# Design review: a minibinder for a Crossiella phosphopantetheine-binding protein

A helical phenylalanine, with an aspartate beside it, marks this site on a phosphopantetheine-binding protein from Crossiella. Around it lie aliphatic side chains, an arginine and a lysine. Structures and outcomes here were computed, not measured, with shifts in binding read from how a prediction model scored each interface.

The target sequence, possibly a single domain of the protein: MKHSCDPASVRAAFAAALGRDDFLDEESFFRVGGHSLLAVRVMKSISAAVGARLPVKLLFDHPSVVELSQAIENQLSAAGARP

The starting design, a 94-residue minibinder: SRYRSLSRREARRLARRAARRFGVDDVDDLFEDGDFTDPPEPPNPVFLEATENGAIFLDARRRTVFYAPASSPFDFVFEGETYRWRDGRLWVRQ

Modelled complex:
Amino acid sequence: MKHSCDPASVRAAFAAALGRDDFLDEESFFRVGGHSLLAVRVMKSISAAVGARLPVKLLFDHPSVVELSQAIENQLSAAGARP
Amino acid sequence: SRYRSLSRREARRLARRAARRFGVDDVDDLFEDGDFTDPPEPPNPVFLEATENGAIFLDARRRTVFYAPASSPFDFVFEGETYRWRDGRLWVRQ
């Protein structure tokens, strides 16, 4: 089974929200046209795809595809380890 | 004036008091359709949550929240005390 949130999935969510795909995985969402309401849309989309609620603060703290995919993976791993 | 930093526990207690006073259940519901160039800087924002690299504050007049990165310092007053958001943590004036 694939990890529930690899970088390609995060990149797709960014691209859908921004309406373009010509950004680097290392670029900040907020420097390539993102803003707060689009961040809510991205995180709702990813939350639905992974079957878990992910708080919007993760995108603000980790605003690139690379950073956000790692942060989400870490959070899902921690949640899976708890009773 | 002298400032001391708040512990994580103290910051959480401050945030719970603010959330109760302003009736905030879920900060994610209060992000607004955007200002694309600069984060809002309302007078006297209300601290609601510390995050890994920043914090979430309330603009009480608009009833919207915004993210403040650790690099964006400012002062605010809550329940008679002066606080400072700086270097990714809260400080309180002695």

In the starting model, binder Phe31 lay against target Ser36, Val40, Val56 and Phe60, and binder Tyr67 met target Phe60 and Asp61. The binder loop from Thr51 to Asn53 also hydrogen bonded to that aspartate. Binder Asp26 and Asp28 paired with target Arg53, and binder Glu49 with target Lys57. All replacements were made in the binder, each on the running best.

## 1. Glu32Ala and Asn53Lys

With Glu32Ala and Asn53Lys together, computed binding went up. Binder loop position 32 only grazed target Leu37, before and after. Lys53, in another loop, behaved like the asparagine, resting on target Asp61 and keeping the hydrogen bonds to it, including those involving either backbone.

The pair made the binder more positive, which might suit the acidic Asp61, but the unchanged contacts neither explained the gain nor showed which replacement produced it. Both were carried forward in the new running best.

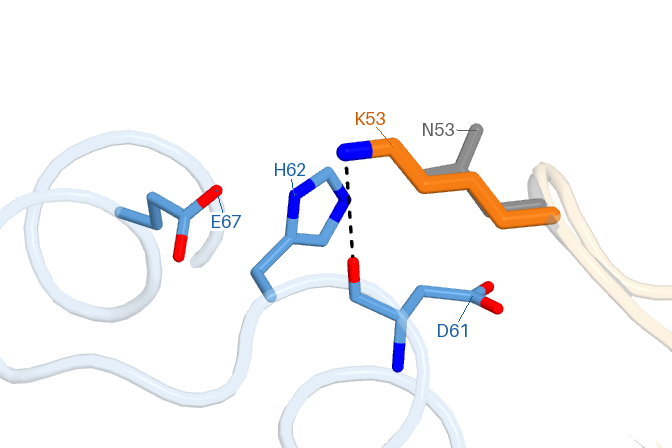
Asn53Lys near target Asp61, His62 and Glu67, with the old side chain in gray, the new one in orange and target residues in blue. The close-ups each come from a single predicted structure, whose polar contacts are dashed; the discussion ignores those that don't recur across predictions.

## 2. Lys53Tyr

Lys53Tyr was predicted to diminish binding sharply. The lysine had lain against target Asp61 and hydrogen bonded with it, whereas the tyrosine variant could not be placed reliably on the target. Since both asparagine and lysine had fitted here, a bulky, rigid ring may have been hard to accommodate in this loop. Lys53 stayed.

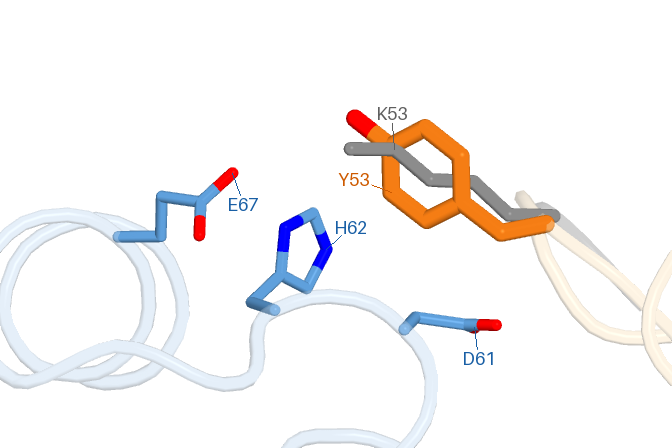
Lys53Tyr beside target Asp61, His62 and Glu67.

## 3. Glu49Arg and Glu52Lys

The combination of Glu49Arg and Glu52Lys was far inferior by the score. Binder Glu49, on the second strand, had formed a salt bridge with target Lys57. Loop residue Glu52 had hydrogen bonded to target His62 and, through its backbone, to Asp61, despite sharing that aspartate's charge.

The variant had no dependable binding geometry. An arginine facing Lys57 would turn attraction into repulsion, perhaps outweighing any relief near Asp61, though the two charge reversals were not separated. Neither was kept.

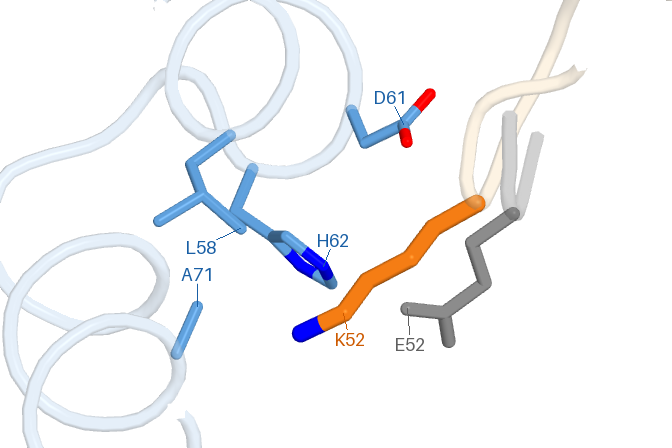
Glu52Lys with target Leu58, Asp61, His62 and Ala71.

## 4. Tyr67Asn

Computed binding fell steeply with Tyr67Asn. From the binder's fourth strand, the tyrosine had both leaned on target Phe60 and hydrogen bonded to Asp61. Asparagine still touched Phe60 but lost the hydrogen bond, while binder Glu52 now packed against Asp61 and its like-charge pairing there disappeared.

Tyrosine holds a hydroxyl at the far end of an aromatic ring, which suits adjacent aromatic and acidic partners. The shorter amide apparently could not serve both, and Tyr67 was retained.

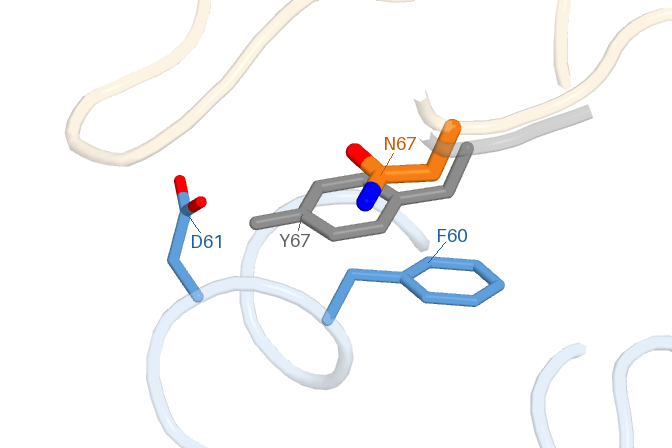
Tyr67Asn opposite target Phe60 and Asp61.

## 5. Phe36Asp

Phe36Asp was expected to enhance affinity. In the running best, this binder loop phenylalanine had rested on target Ser36, having been against target His35 in the starting model. The aspartate merely brushed the serine.

No new contact accounted for the gain. One possibility is that a small, charged side chain suited this polar edge better than a large hydrophobic ring with little to bury itself against. Asp36 joined Ala32 and Lys53 in the running best.

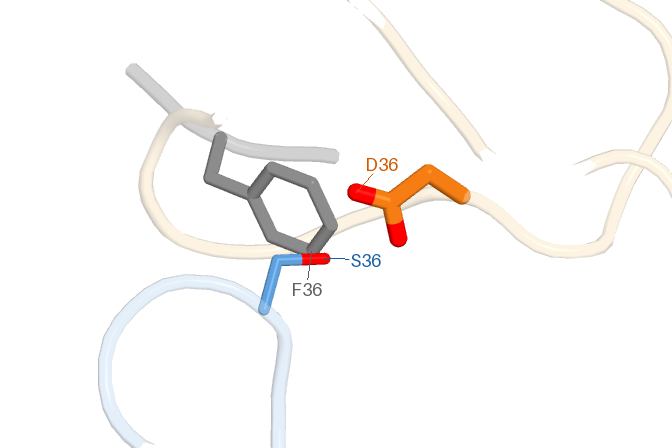
Phe36Asp next to target Ser36.

## 6. Lys53Asp

After Lys53Asp, computed binding dropped a long way. No trustworthy complex emerged, so nothing could be seen to replace the lysine's packing and hydrogen bonds at target Asp61. A carboxylate here would approach the target's acidic Asp61 and Glu67, making repulsion a plausible cause. That reading also fitted the acceptance of asparagine, which is similar in size but neutral. The lysine remained.

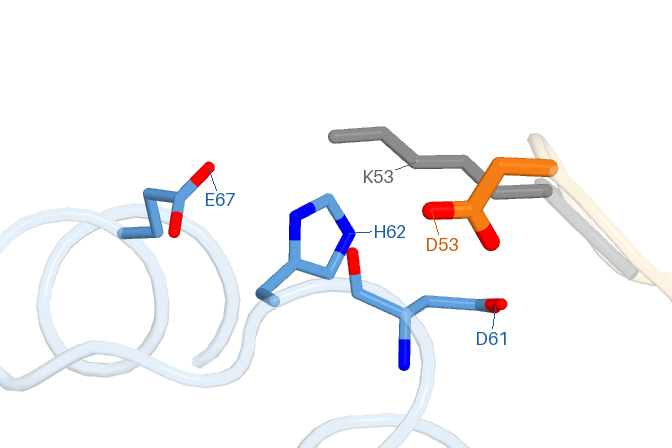
Lys53Asp near target Asp61, His62 and Glu67.

## 7. Asp36Phe and Ile56Lys

Asp36Phe with Ile56Lys was predicted to weaken binding greatly. Binder Asp36 had been in marginal contact with target Ser36, as had Ile56, on the binder's third strand, with target Lys57. With both replaced, the binder's placement became uncertain.

Restoring Phe36 recreated variant 1, which had docked well, so Ile56Lys was the difference that cost the pose. It may have set a positive charge against target Lys57 or disturbed the binder's own hydrophobic packing. The pair was dropped.

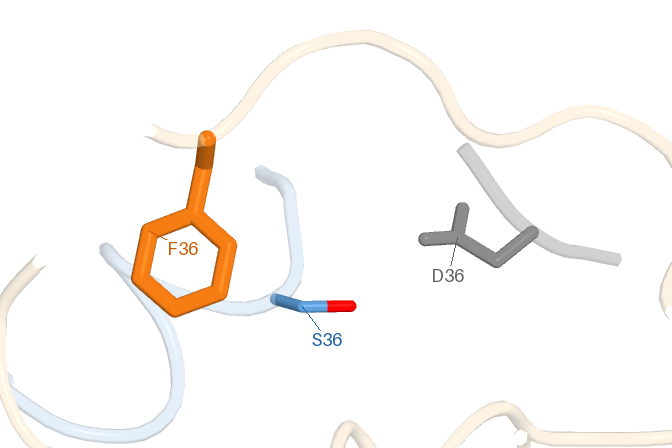
Asp36Phe alongside target Ser36.

## 8. Asp38Val and Arg63Glu

Asp38Val and Arg63Glu together scored as inferior to the running best. Neither binder position, 38 in a loop or 63 on the fourth strand, held a consistent contact with the target before or after. The interface contacts therefore offered no explanation, although an effect on the binder's own conformation was possible. Both original residues stayed.

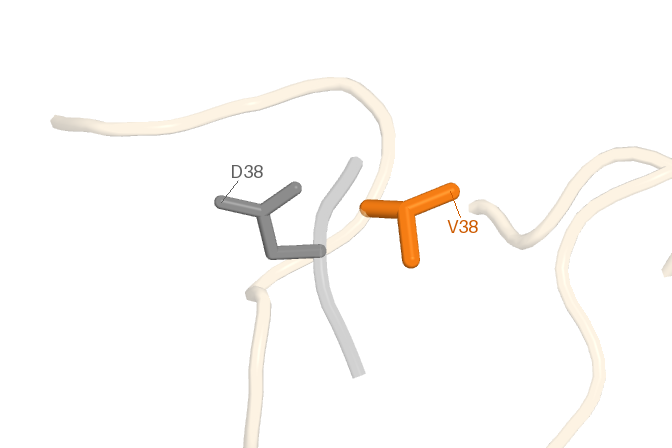
Asp38Val, with no target residue near enough to be drawn.

## 9. Phe31Ile

Phe31Ile was expected to reduce affinity substantially. From its binder loop, the phenylalanine had spanned target Ser36, Val40, Val56 and Phe60, while isoleucine reached only Val40. The binder shifted on the target: its Asp33 left target Leu37, its Asp38 met target His35, and its Ile56 met target Phe60.

Those new contacts did not make up the loss. Hydrophobicity alone seemed insufficient, with the broad, flat ring covering this patch in a way that a smaller branched side chain could not. Phe31 was kept.

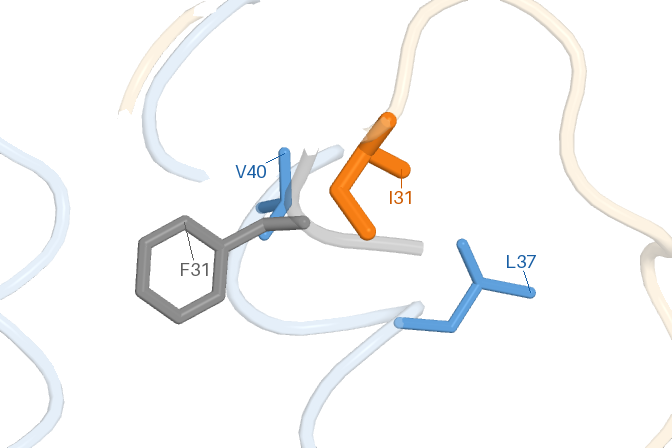
Phe31Ile with target Leu37 and Val40.

## 10. Ala32Val and Ile56Arg

Computed binding went down heavily for Ala32Val plus Ile56Arg. Binder Ala32 had lightly touched target Ser36 and Leu37, and binder Ile56 had skimmed target Lys57. The variant gave no credible docked arrangement.

As in variant 7, a positive side chain at binder position 56 accompanied the loss, consistent with repulsion from Lys57 or disrupted packing. A branched valine next to binder Phe31 could also have contributed. Neither replacement was adopted.

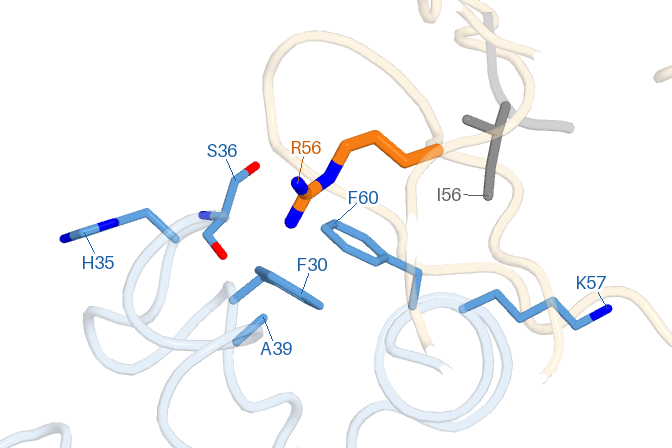
Ile56Arg amid target Phe30, His35, Ser36, Ala39, Lys57 and Phe60.

## 11. Asp28Trp and Phe31Ile

Pairing Asp28Trp with Phe31Ile left the design far inferior by the score. Binder loop residue Asp28 had formed a salt bridge with target Arg53, hydrogen bonded to the backbone of target Val56 and packed against that valine. Binder Phe31 had covered the neighboring hydrophobic patch.

Phe31Ile alone had been costly but still yielded a pose, and adding tryptophan left none that could be trusted. The large indole could not reproduce the carboxylate's charge pairing, which probably compounded the damage. The running best was unchanged.

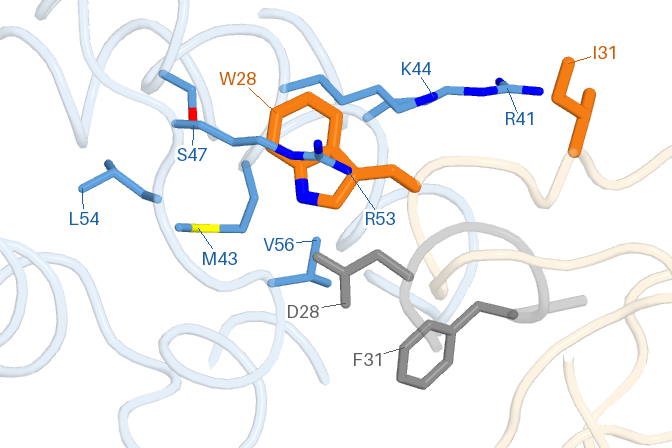
Asp28Trp and Phe31Ile with nearby target residues, including Lys44, Arg53, Leu54 and Val56.

## 12. Asp33Arg

Asp33Arg left computed binding about level. The aspartate, in a binder loop, had rested on target Leu37, whereas the arginine found no lasting partner. Binder Ala32 gained contact with target Val40 as binder Phe31 lost touch with target Ser36 and Val40.

A leucine offers nothing to either charge, which may explain why the reversal was tolerated, and Ala32 may have partly compensated for the lost packing. With no clear gain, Asp33 stayed.

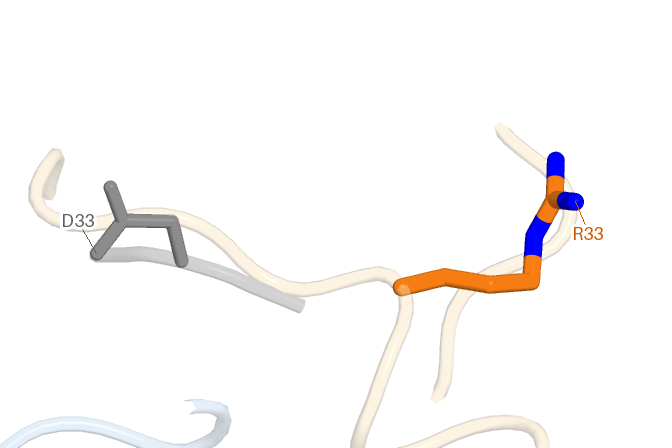
Asp33Arg, with no target residue close enough to appear.

## 13. Asp26Lys and Glu52Tyr

A large reduction in affinity was predicted for Asp26Lys with Glu52Tyr. At binder loop position 26, the salt bridge to target Arg53 gave way to neighboring positive charges. Binder Tyr52 kept the backbone hydrogen bond to target Asp61, removed the like-charge pairing and packed on Asp61 and His62, but lost the hydrogen bond to that histidine. Binder Lys53 gained a salt bridge with target Glu67, and binder Phe31 slipped off target Ser36.

Repulsion at Arg53 was a likely contributor, although the tyrosine's share was unknown. Both replacements were set aside.

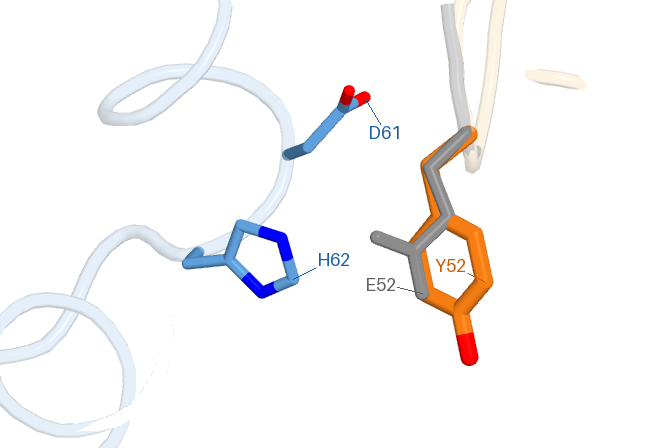
Glu52Tyr facing target Asp61 and His62.

## 14. Asp28Ile

On its own, Asp28Ile was predicted to diminish binding severely, and the binder no longer had a well-defined position on the target. Isoleucine might in principle pack on target Val56, but it could provide neither the salt bridge to target Arg53 nor the hydrogen bond to the valine's backbone. Those polar interactions appeared to be the aspartate's main contribution, and it was retained.

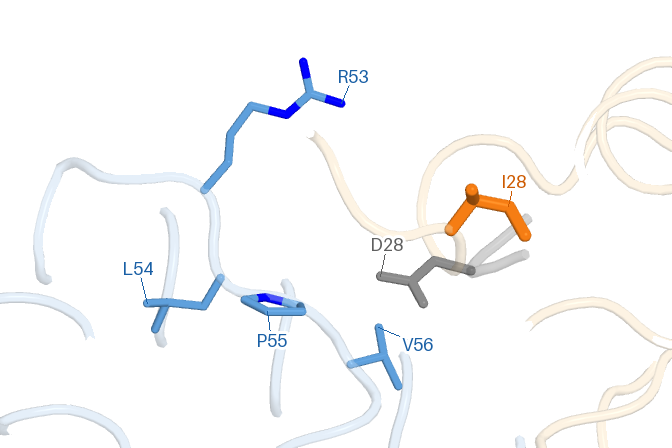
Asp28Ile beside target Arg53, Leu54, Pro55 and Val56.

## 15. Asp28Leu and Tyr67Met

Asp28Leu combined with Tyr67Met sent computed binding far down, with no reliable complex to inspect. Leucine removed the carboxylate that had engaged target Arg53 and Val56. Methionine offered a hydrophobic chain for target Phe60 but no hydroxyl for target Asp61. Other replacements at each position had already been costly alone, so either or both could have been responsible. Neither was carried forward.

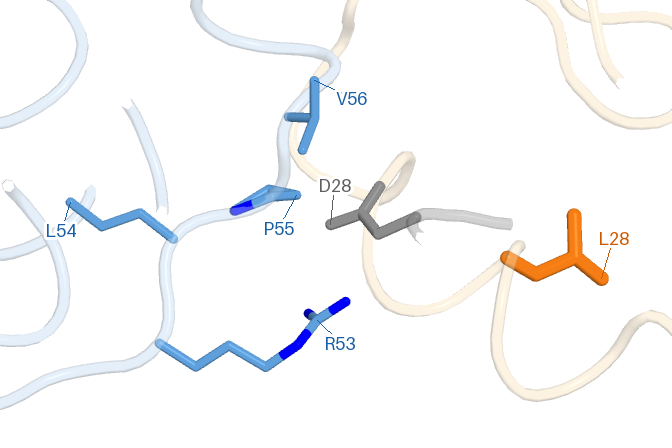
Asp28Leu near target Arg53, Leu54, Pro55 and Val56.

## 16. Tyr67Arg

Tyr67Arg was expected to reduce affinity markedly. Arginine could in principle pair with target Asp61 and stack on Phe60, the tyrosine's partners, yet the model found no convincing pose. Its flexibility, or its charge near target Lys57, may have worked against it. Taken with the asparagine and methionine variants, this suggested a need for both the rigid ring and its hydroxyl. Tyr67 stayed.

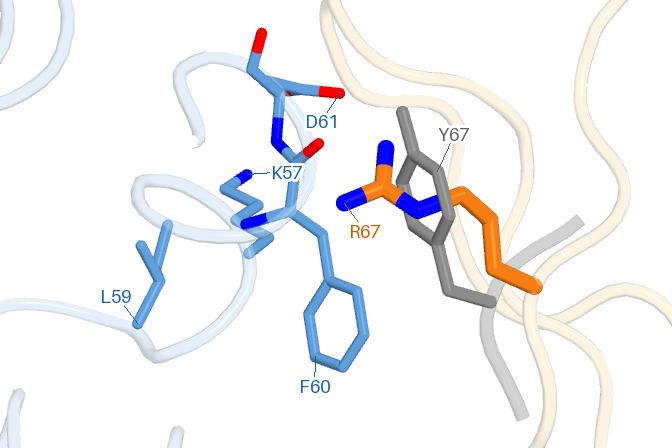
Tyr67Arg with target Lys57, Leu59, Phe60 and Asp61.

## The best design and what the target wants

Variant 5 was the best overall, carrying Glu32Ala, Phe36Asp and Asn53Lys. Its interface was predicted with confidence, and its computed binding was far above that of the starting design.

The final sequence: SRYRSLSRREARRLARRAARRFGVDDVDDLFADGDDTDPPEPPNPVFLEATEKGAIFLDARRRTVFYAPASSPFDFVFEGETYRWRDGRLWVRQ

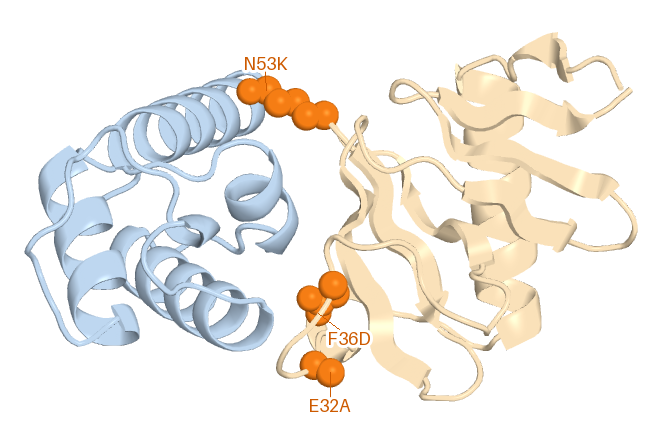
The whole final complex, with the target in pale blue, the binder in pale orange and the side chains that differ from the start as orange spheres.

The predictions favor a phenylalanine at binder position 31 to cover the patch around target Val40, Val56 and Phe60, and a tyrosine at 67 to bridge target Phe60 and Asp61. They also favor an aspartate at binder position 28, which engages both target Arg53 and the Val56 backbone. Acids at binder positions 26 and 49, facing target Arg53 and Lys57, look worth keeping, though they were only changed alongside other residues.

The binder loop from 51 to 53 should keep its hydrogen bonds to target Asp61, with lysine or asparagine at 53 rather than tyrosine or aspartate. At the edge, aspartate was preferred to phenylalanine at binder position 36, while 33 accepted either charge. The predictions argue against hydrophobic side chains at binder position 28, against giving up the rings at 31 and 67, and against positive charges facing the target's Arg53 and Lys57, including at binder position 56.